Substitutions in a minibinder directed at a phage coil containing protein

The target was the coil containing protein from unclassified Caudoviricetes.

Target sequence: MKTPNELRIDLAKSQRMKKTQEKWLHFCKRLEDAGCWNEKTEHEGCKIGDSVNFVESKSTSGGCISFSQRKGIAFAFGENNMVVMYRGEMKRIALGA

Starting minibinder sequence: GFHMSKRKLNKAVRKARKEVEKVRSPRARIRIIRKHARRLLEREGAKNPKVYEAMVEIIMQLV

Structure prediction before any mutation:
Amino acid sequence: MKTPNELRIDLAKSQRMKKTQEKWLHFCKRLEDAGCWNEKTEHEGCKIGDSVNFVESKSTSGGCISFSQRKGIAFAFGENNMVVMYRGEMKRIALGA
Amino acid sequence: GFHMSKRKLNKAVRKARKEVEKVRSPRARIRIIRKHARRLLEREGAKNPKVYEAMVEIIMQLV
Repeated sequence: MKTPNELRIDLAKSQRMKKTQEKWLHFCKRLEDAGCWNEKTEHEGCKIGDSVNFVESKSTSGGCISFSQRKGIAFAFGENNMVVMYRGEMKRIALGA
Repeated sequence: GFHMSKRKLNKAVRKARKEVEKVRSPRARIRIIRKHARRLLEREGAKNPKVYEAMVEIIMQLV
């Protein structure tokens, strides 16, 4: 049975771009060094590696912020948020109550 | 998508920060942040729960 960080390493190695792959592998190492390996592997049925719908927020011109629905891959779960892999970008979203 | 003014976001953040500064419990801090996110989005007419969760994360990062 794979550990949470072994699952994350598999996801990181699946990235097409070498720089993106290295970024995610570096993140995996930071999680391992911080001792976060014992945290959640799922939240309300969503597991590491699953597709997740989330909302991306971005600053736009005119002093506004926009919110767009996106689909990414669940990468890590914290106490109050999770990390989603979206097109190689690391997106942090809040976990619902 | 949904759009809103950063000015309104910043105002909500300032209000949330003042309340968060008064408590140390992480659980109480998150409740305060969620309260302000909900109030802001209700005023702006946002209904999507995922927009709410995105707003919670934004406010959490800014307080």

All structures and effects described here were predicted by a structural model, and none was verified by measurement.

With E53H/A54D, the first step, the binder was predicted to bind the target far less tightly than the starting design, which remained the baseline. Both positions lay in the binder's third helix, where A54 had packed against target V55 and F67 and E53 had only grazed target A94 through A97. The variant could not be placed reliably on the target. Burying a charged aspartate against hydrophobic side chains was probably costly, although the two substitutions were not separated.

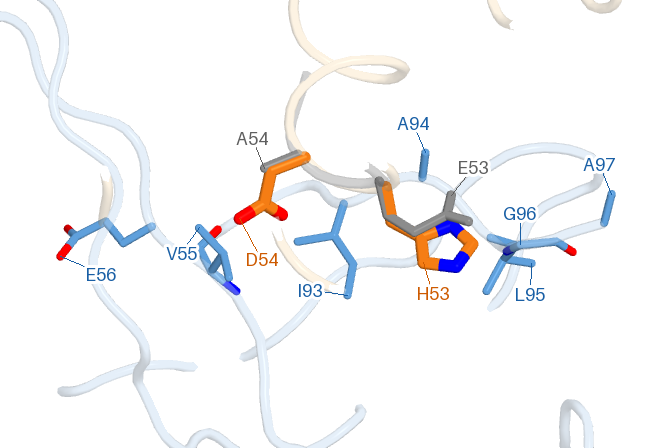
E53H/A54D laid onto the earlier pose near target V55 and I93 through A97, with old side chains gray, new ones orange and target residues blue. Only one of the repeated predictions is pictured each time, with dashes for its possible hydrogen bonds; the text follows the consensus of the predictions, so the two can differ.

Carrying A54Y alone, the binder was predicted to bind far worse than the baseline. The alanine's fit against target V55 and F67 again gave way to an uncertain pose. Tyrosine is uncharged but bulky, which suggested that the helix lay too close to the target's strands here to admit a large side chain.

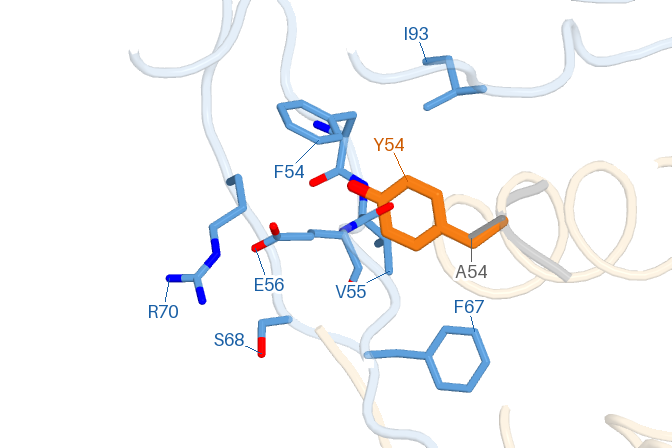
A54Y laid onto the earlier pose, with target residues including V55, F67 and I93.

Following V56F, the modelled complex was less stable. Binder V56, also in the third helix, had rested against target A94, and no dependable arrangement emerged for the phenylalanine form. The ring may have been too large for a space that valine already filled, and valine was kept.

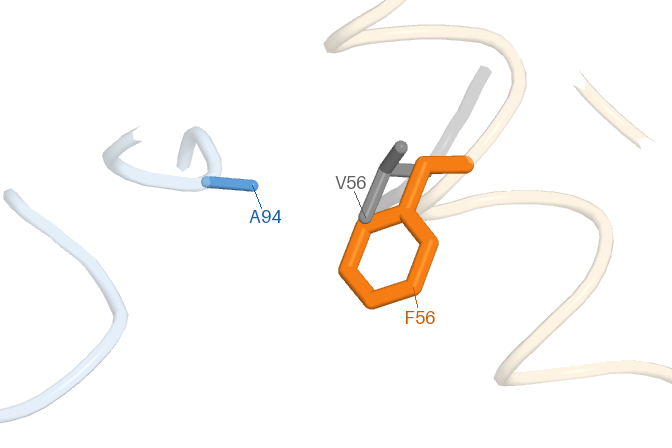
V56F beside target A94.

Against the target, the F2L form was predicted to perform worse than the baseline. In the binder's strand, F2 had made a backbone hydrogen bond with target F67 and packed against it. Leucine did both, and binder K6 and L9 even gained contact with target I65. The contacts therefore did not explain the decline, though a shorter, branched side chain may have fitted the target's ring less well.

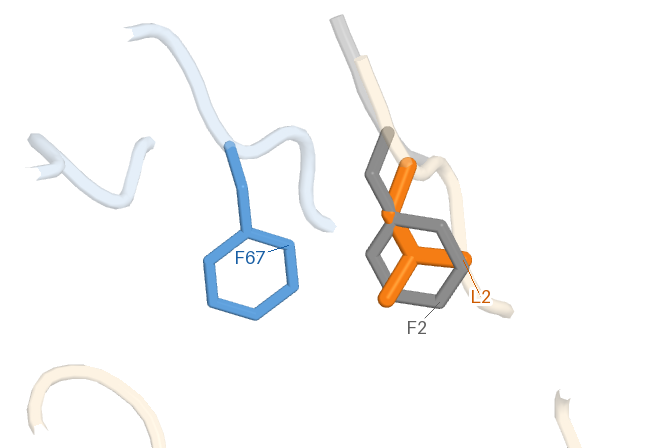
F2L beside target F67.

With I30M, the binder was predicted to bind much more tightly, and this variant became the baseline. Position 30, in the second helix, lay against target N80 both before and after. Since the partner was unchanged, the gain plausibly came from fit: methionine is longer and more flexible than isoleucine and may have settled more closely against this loop residue.

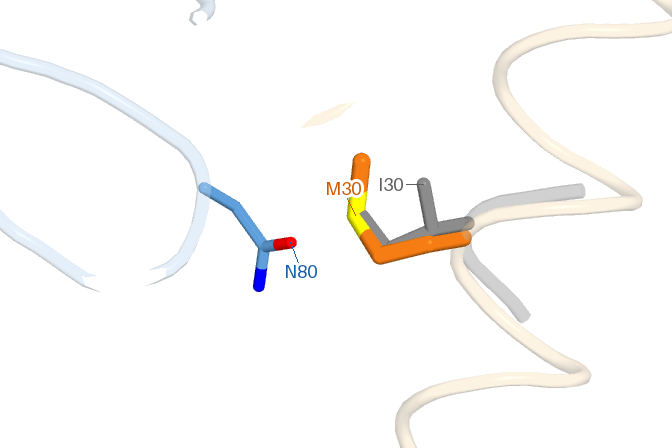
I30M beside target N80.

Carrying K6R/V51W, the binder was expected to bind far worse than the new baseline. At position 6, in the first helix, arginine retained lysine's hydrogen bond to target S59 and the backbone bond with G63, but lost the packing against S59, G63 and C64. In the third helix, W51 met target V55 and F67 as valine had. Elsewhere, binder K50 gained a hydrogen bond to target Q69, and binder E57 exchanged one with target N81 for one with the A94 backbone. Either looser packing at position 6 or the bulk of tryptophan could have been responsible.

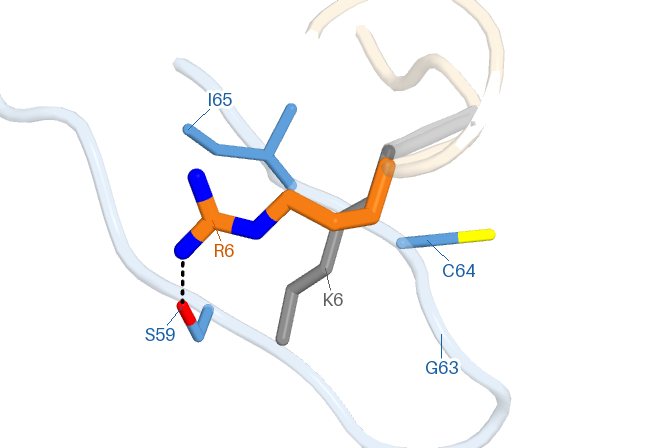
K6R with target S59, G63, C64 and I65.

Following M30N/Q61N, the computed complex was far less stable. Binder M30 had leaned on target N80, and Q61 in the third helix had brushed target R92, but neither asparagine held a lasting contact. The hydrogen bond from binder E57 to target N81 also disappeared. Given the earlier effect of I30M, shortening position 30 was the likelier cause. Although N80 is polar, it seemed better served by a long nonpolar neighbor than by a short amide.

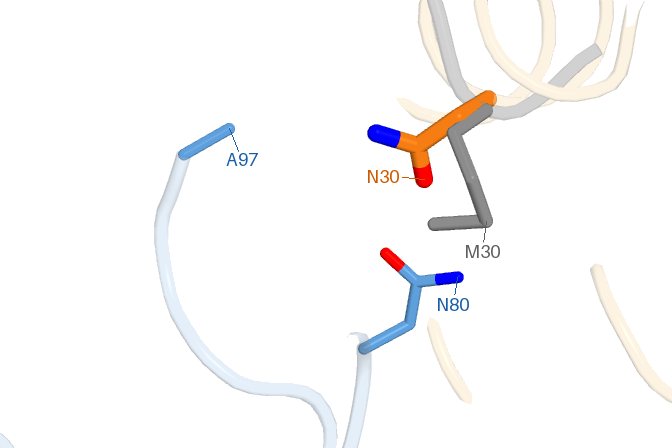
M30N with target N80 and A97.

Against the target, the K50L/M60A form performed worse than the baseline in the prediction. Both sites belonged to the third helix. Where K50 had touched target V55, leucine also reached N53 and Q69, and binder E53 moved against target A94. Alanine, however, gave up the contact of M60 with target N80, and binder E57 lost its bond to target N81. The losses around N80 may have outweighed the wider packing at position 50.

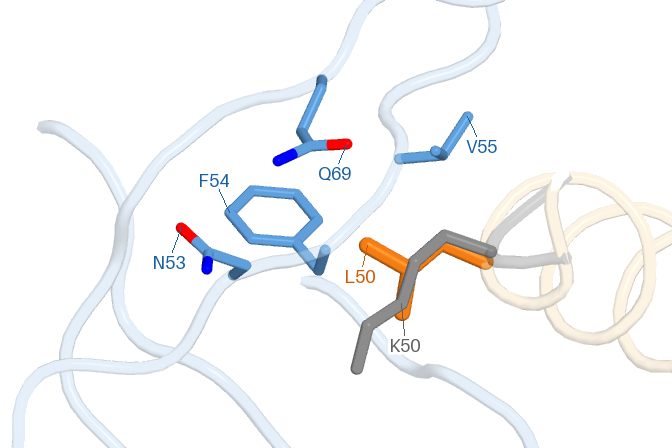
K50L with target N53, F54, V55 and Q69.

With K50I, the binder appeared in the model to bind far less tightly. Isoleucine kept the contact with target V55 and added F54, while binder E57 gained a hydrogen bond to the backbone of target A94. Yet binder V51 came away from target V55 and F67, and binder A54 from F67. Isoleucine branches next to the backbone, and that shape may have pushed the neighboring part of the helix off the hydrophobic patch.

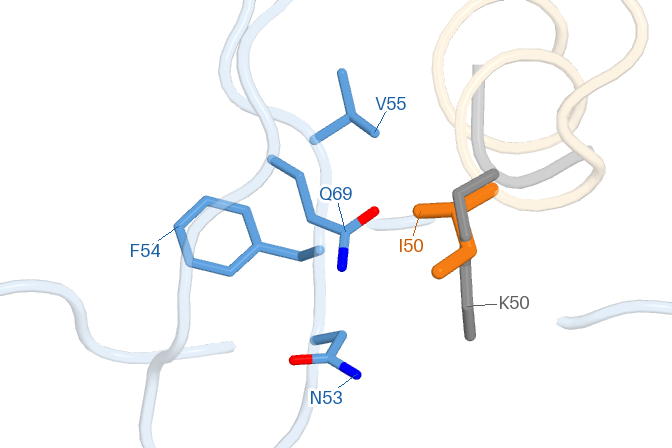
K50I with target N53, F54, V55 and Q69.

Carrying V51I/M60S, the binder was predicted to bind far worse than the baseline. I51 preserved valine's packing against target V55 and F67, and binder E53 gained contact with target A94. Serine at position 60 no longer held target N80, and the bond between binder E57 and target N81 was lost. The same losses had accompanied M60A, which pointed to the removal of methionine as the probable liability.

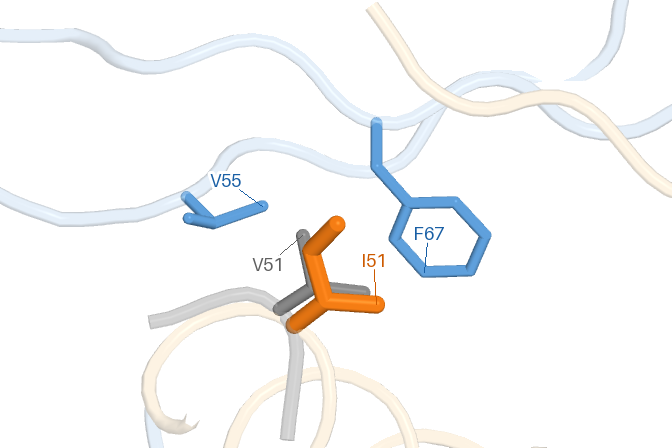
V51I beside target V55 and F67.

Following G1S/E53L, the modelled complex was more stable, and both substitutions joined I30M in the baseline. At the binder's N terminus, glycine had skimmed target F67, and serine made only glancing contact with F67 and S68. At position 53, leucine packed against target A94, which glutamate had scarcely reached. A nonpolar side chain suits alanine's methyl group, so E53L was the more plausible contributor, though it was not tested alone.

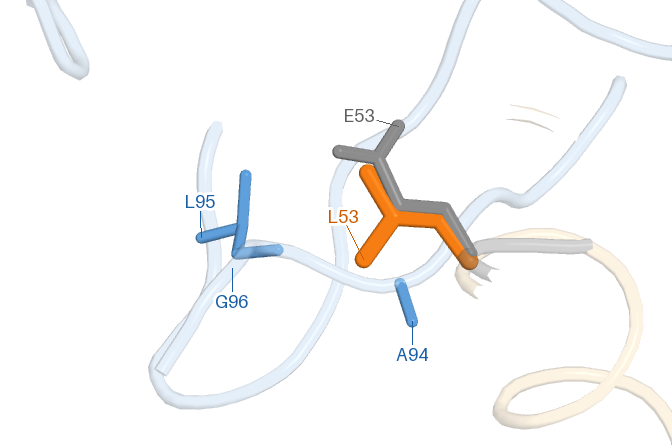
E53L with target A94, L95 and G96.

Against the target, the F2W/M4R form was predicted to perform far worse than this baseline. Binder F2 and M4 had paired through their backbones with target F67 and I65, respectively, and both had packed against F67. The variant had no trustworthy pose. A larger ring, a charge beside a hydrophobic surface, or both together may have disturbed the pairing of the strands.

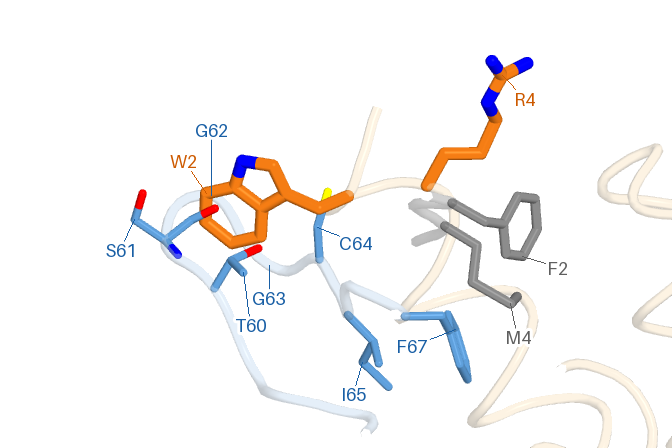
F2W/M4R laid onto the earlier pose, with target T60 through I65 and F67.

With S5F, the binder was expected to hold the target far less tightly. S5, in the binder's strand, had only brushed target G63, yet the phenylalanine form could not be positioned with confidence. That slight contact did not account for so large an effect. One possibility was crowding, since the serine lay between binder M4 and K6, both hydrogen bonded to the target's backbone.

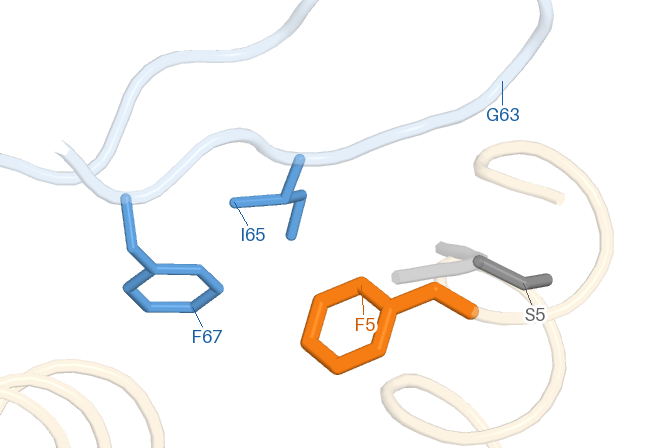
S5F laid onto the earlier pose, with target G63, I65 and F67.

Carrying F2M, the binder was predicted to bind much like the baseline, and F2 was retained. Methionine kept both the backbone hydrogen bond and the packing with target F67. An aromatic ring thus seemed dispensable here. Methionine's reach and flexibility may have let it cover the surface in a way that leucine had not.

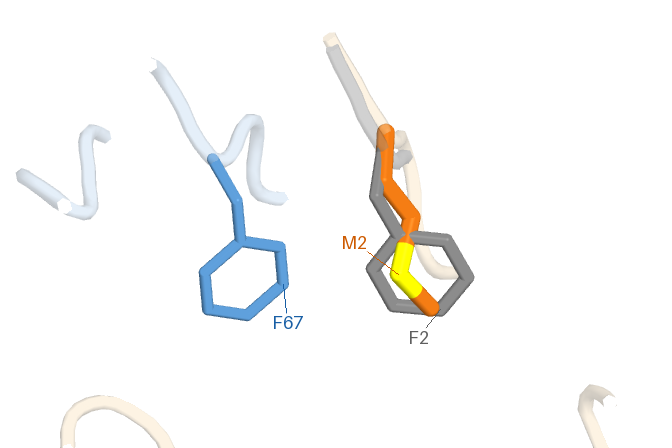
F2M beside target F67.

Following M4F/K50L, the computed complex was about equally stable, and neither substitution was adopted at this step. F4 reproduced methionine's backbone bond with target I65 and its contact with F67. K50 lay against target N53 and V55 in this baseline, and leucine added Q69. Both changes may have been neutral, or a gain from one may have offset a loss from the other.

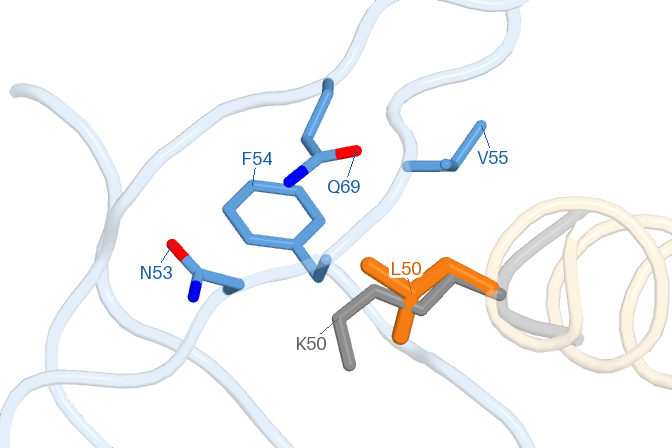
K50L with target N53, F54, V55 and Q69.

Against the target, the L53W form performed far worse than the baseline in the model. Leucine had contacted target A94, whereas tryptophan spread over A94, L95, G96 and A97. Meanwhile binder K50, a helical turn away, lost its hold on target N53 and V55. Accommodating the large ring probably shifted the helix, so that added contact with a loop came at the expense of contact with a strand.

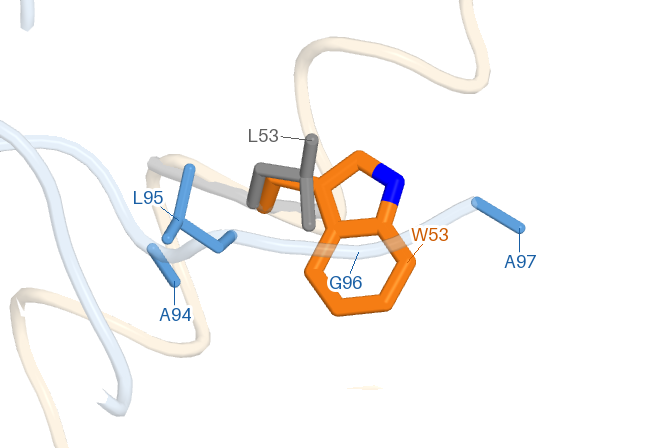
L53W with target A94, L95, G96 and A97.

With M4R/L53Y, the binder was predicted to bind far less tightly. Arginine maintained the backbone bond with target I65 but lost methionine's packing against F67. Tyrosine kept leucine's contact with target A94 and extended to G96. Either could have done harm, the first by replacing a hydrophobic contact with a charge and the second by placing a ring where tryptophan had fared badly.

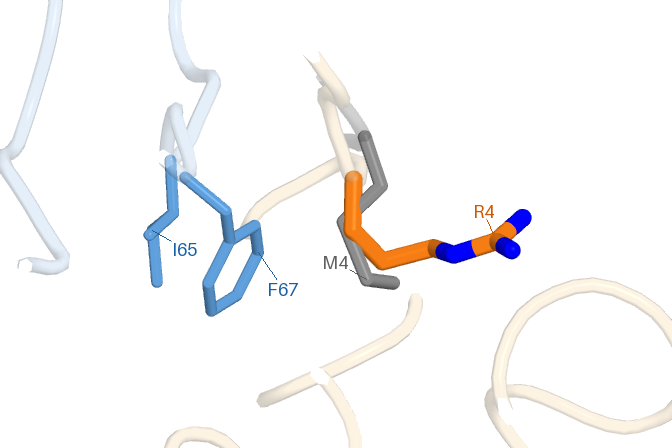
M4R beside target I65 and F67.

Carrying F2L/M4R, the binder was expected to bind far worse than the baseline. The original residues had held the binder's strand against target I65 and F67, and the variant yielded no reliable placement. F2L alone had caused a smaller decline in an earlier baseline, so arginine probably added to the damage, consistent with the other steps that included it.

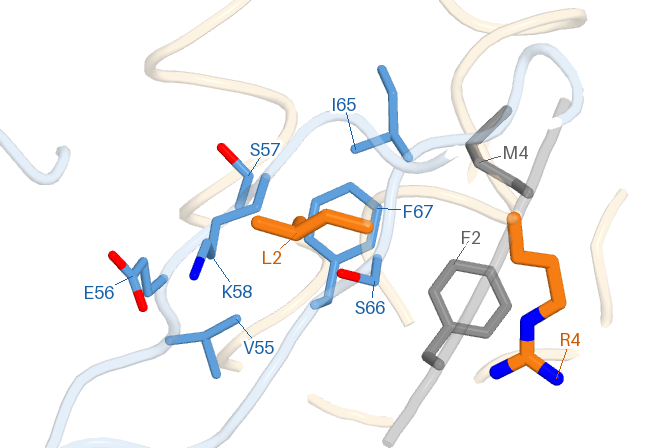
F2L/M4R laid onto the earlier pose, with target V55 through K58 and I65 through F67.

Following K50L/V51I, the modelled complex was more stable, and the pair entered the baseline. Leucine kept lysine's contacts with target N53 and V55 and added Q69. Isoleucine occupied valine's place against target V55 and F67, where its extra carbon may have filled the space more fully. Neither substitution was isolated, but their success with M60 intact supported the inference that their earlier pairings with M60A and M60S had suffered from the loss of methionine.

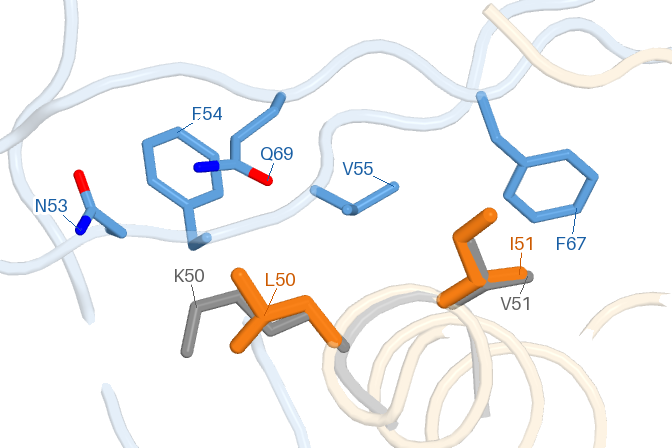
K50L/V51I with target N53, F54, V55, F67 and Q69.

The best design of the series carried G1S/I30M/K50L/V51I/E53L. It was predicted to bind far better than the starting design, and its interface was modelled with confidence.

Final sequence: SFHMSKRKLNKAVRKARKEVEKVRSPRARMRIIRKHARRLLEREGAKNPLIYLAMVEIIMQLV

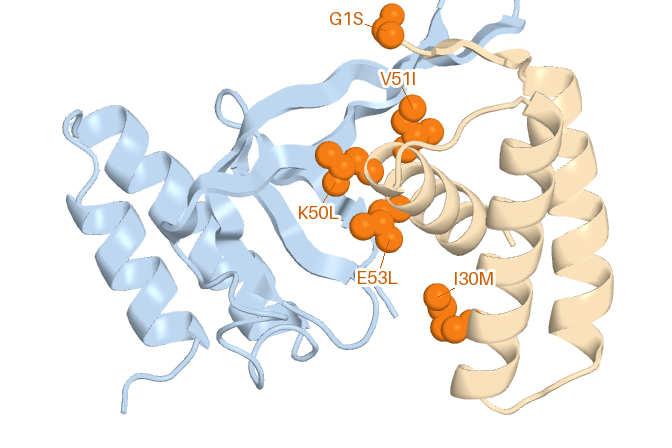
The whole final complex, with the target pale blue, the binder pale orange and the side chains that differ from the start shown as orange spheres.

Taken together, the predictions favored a binder that paired its backbone with target G63, I65 and F67 and covered the hydrophobic surface at V55 and F67. In the binder's strand, this meant phenylalanine or methionine rather than leucine at position 2, methionine or possibly phenylalanine at position 4, and the small serine at position 5. Lysine at binder position 6 supplied both packing and a hydrogen bond to target S59. In the third helix, the favored arrangement was leucine at 50 together with isoleucine at 51 and alanine at 54, while binder M55 and I58, which were never varied, also lay against target F67.

Around target N80 and A94, the predictions favored long, flexible methionines at binder positions 30 and 60 and moderate aliphatic side chains at 53 and 56, namely leucine and valine. Hydrogen bonds ran from binder R34 to the backbone of target L95 and from binder E57 to target N81 and the A94 backbone, though no alternatives were tried at either position. The changes to avoid in the binder were aromatic rings at 5, 53, 54 and 56 and isoleucine at 50. On the less direct evidence of paired substitutions, the predictions also disfavored a charge at 4 or 54, short side chains at 30 or 60, and arginine at 6 combined with tryptophan at 51.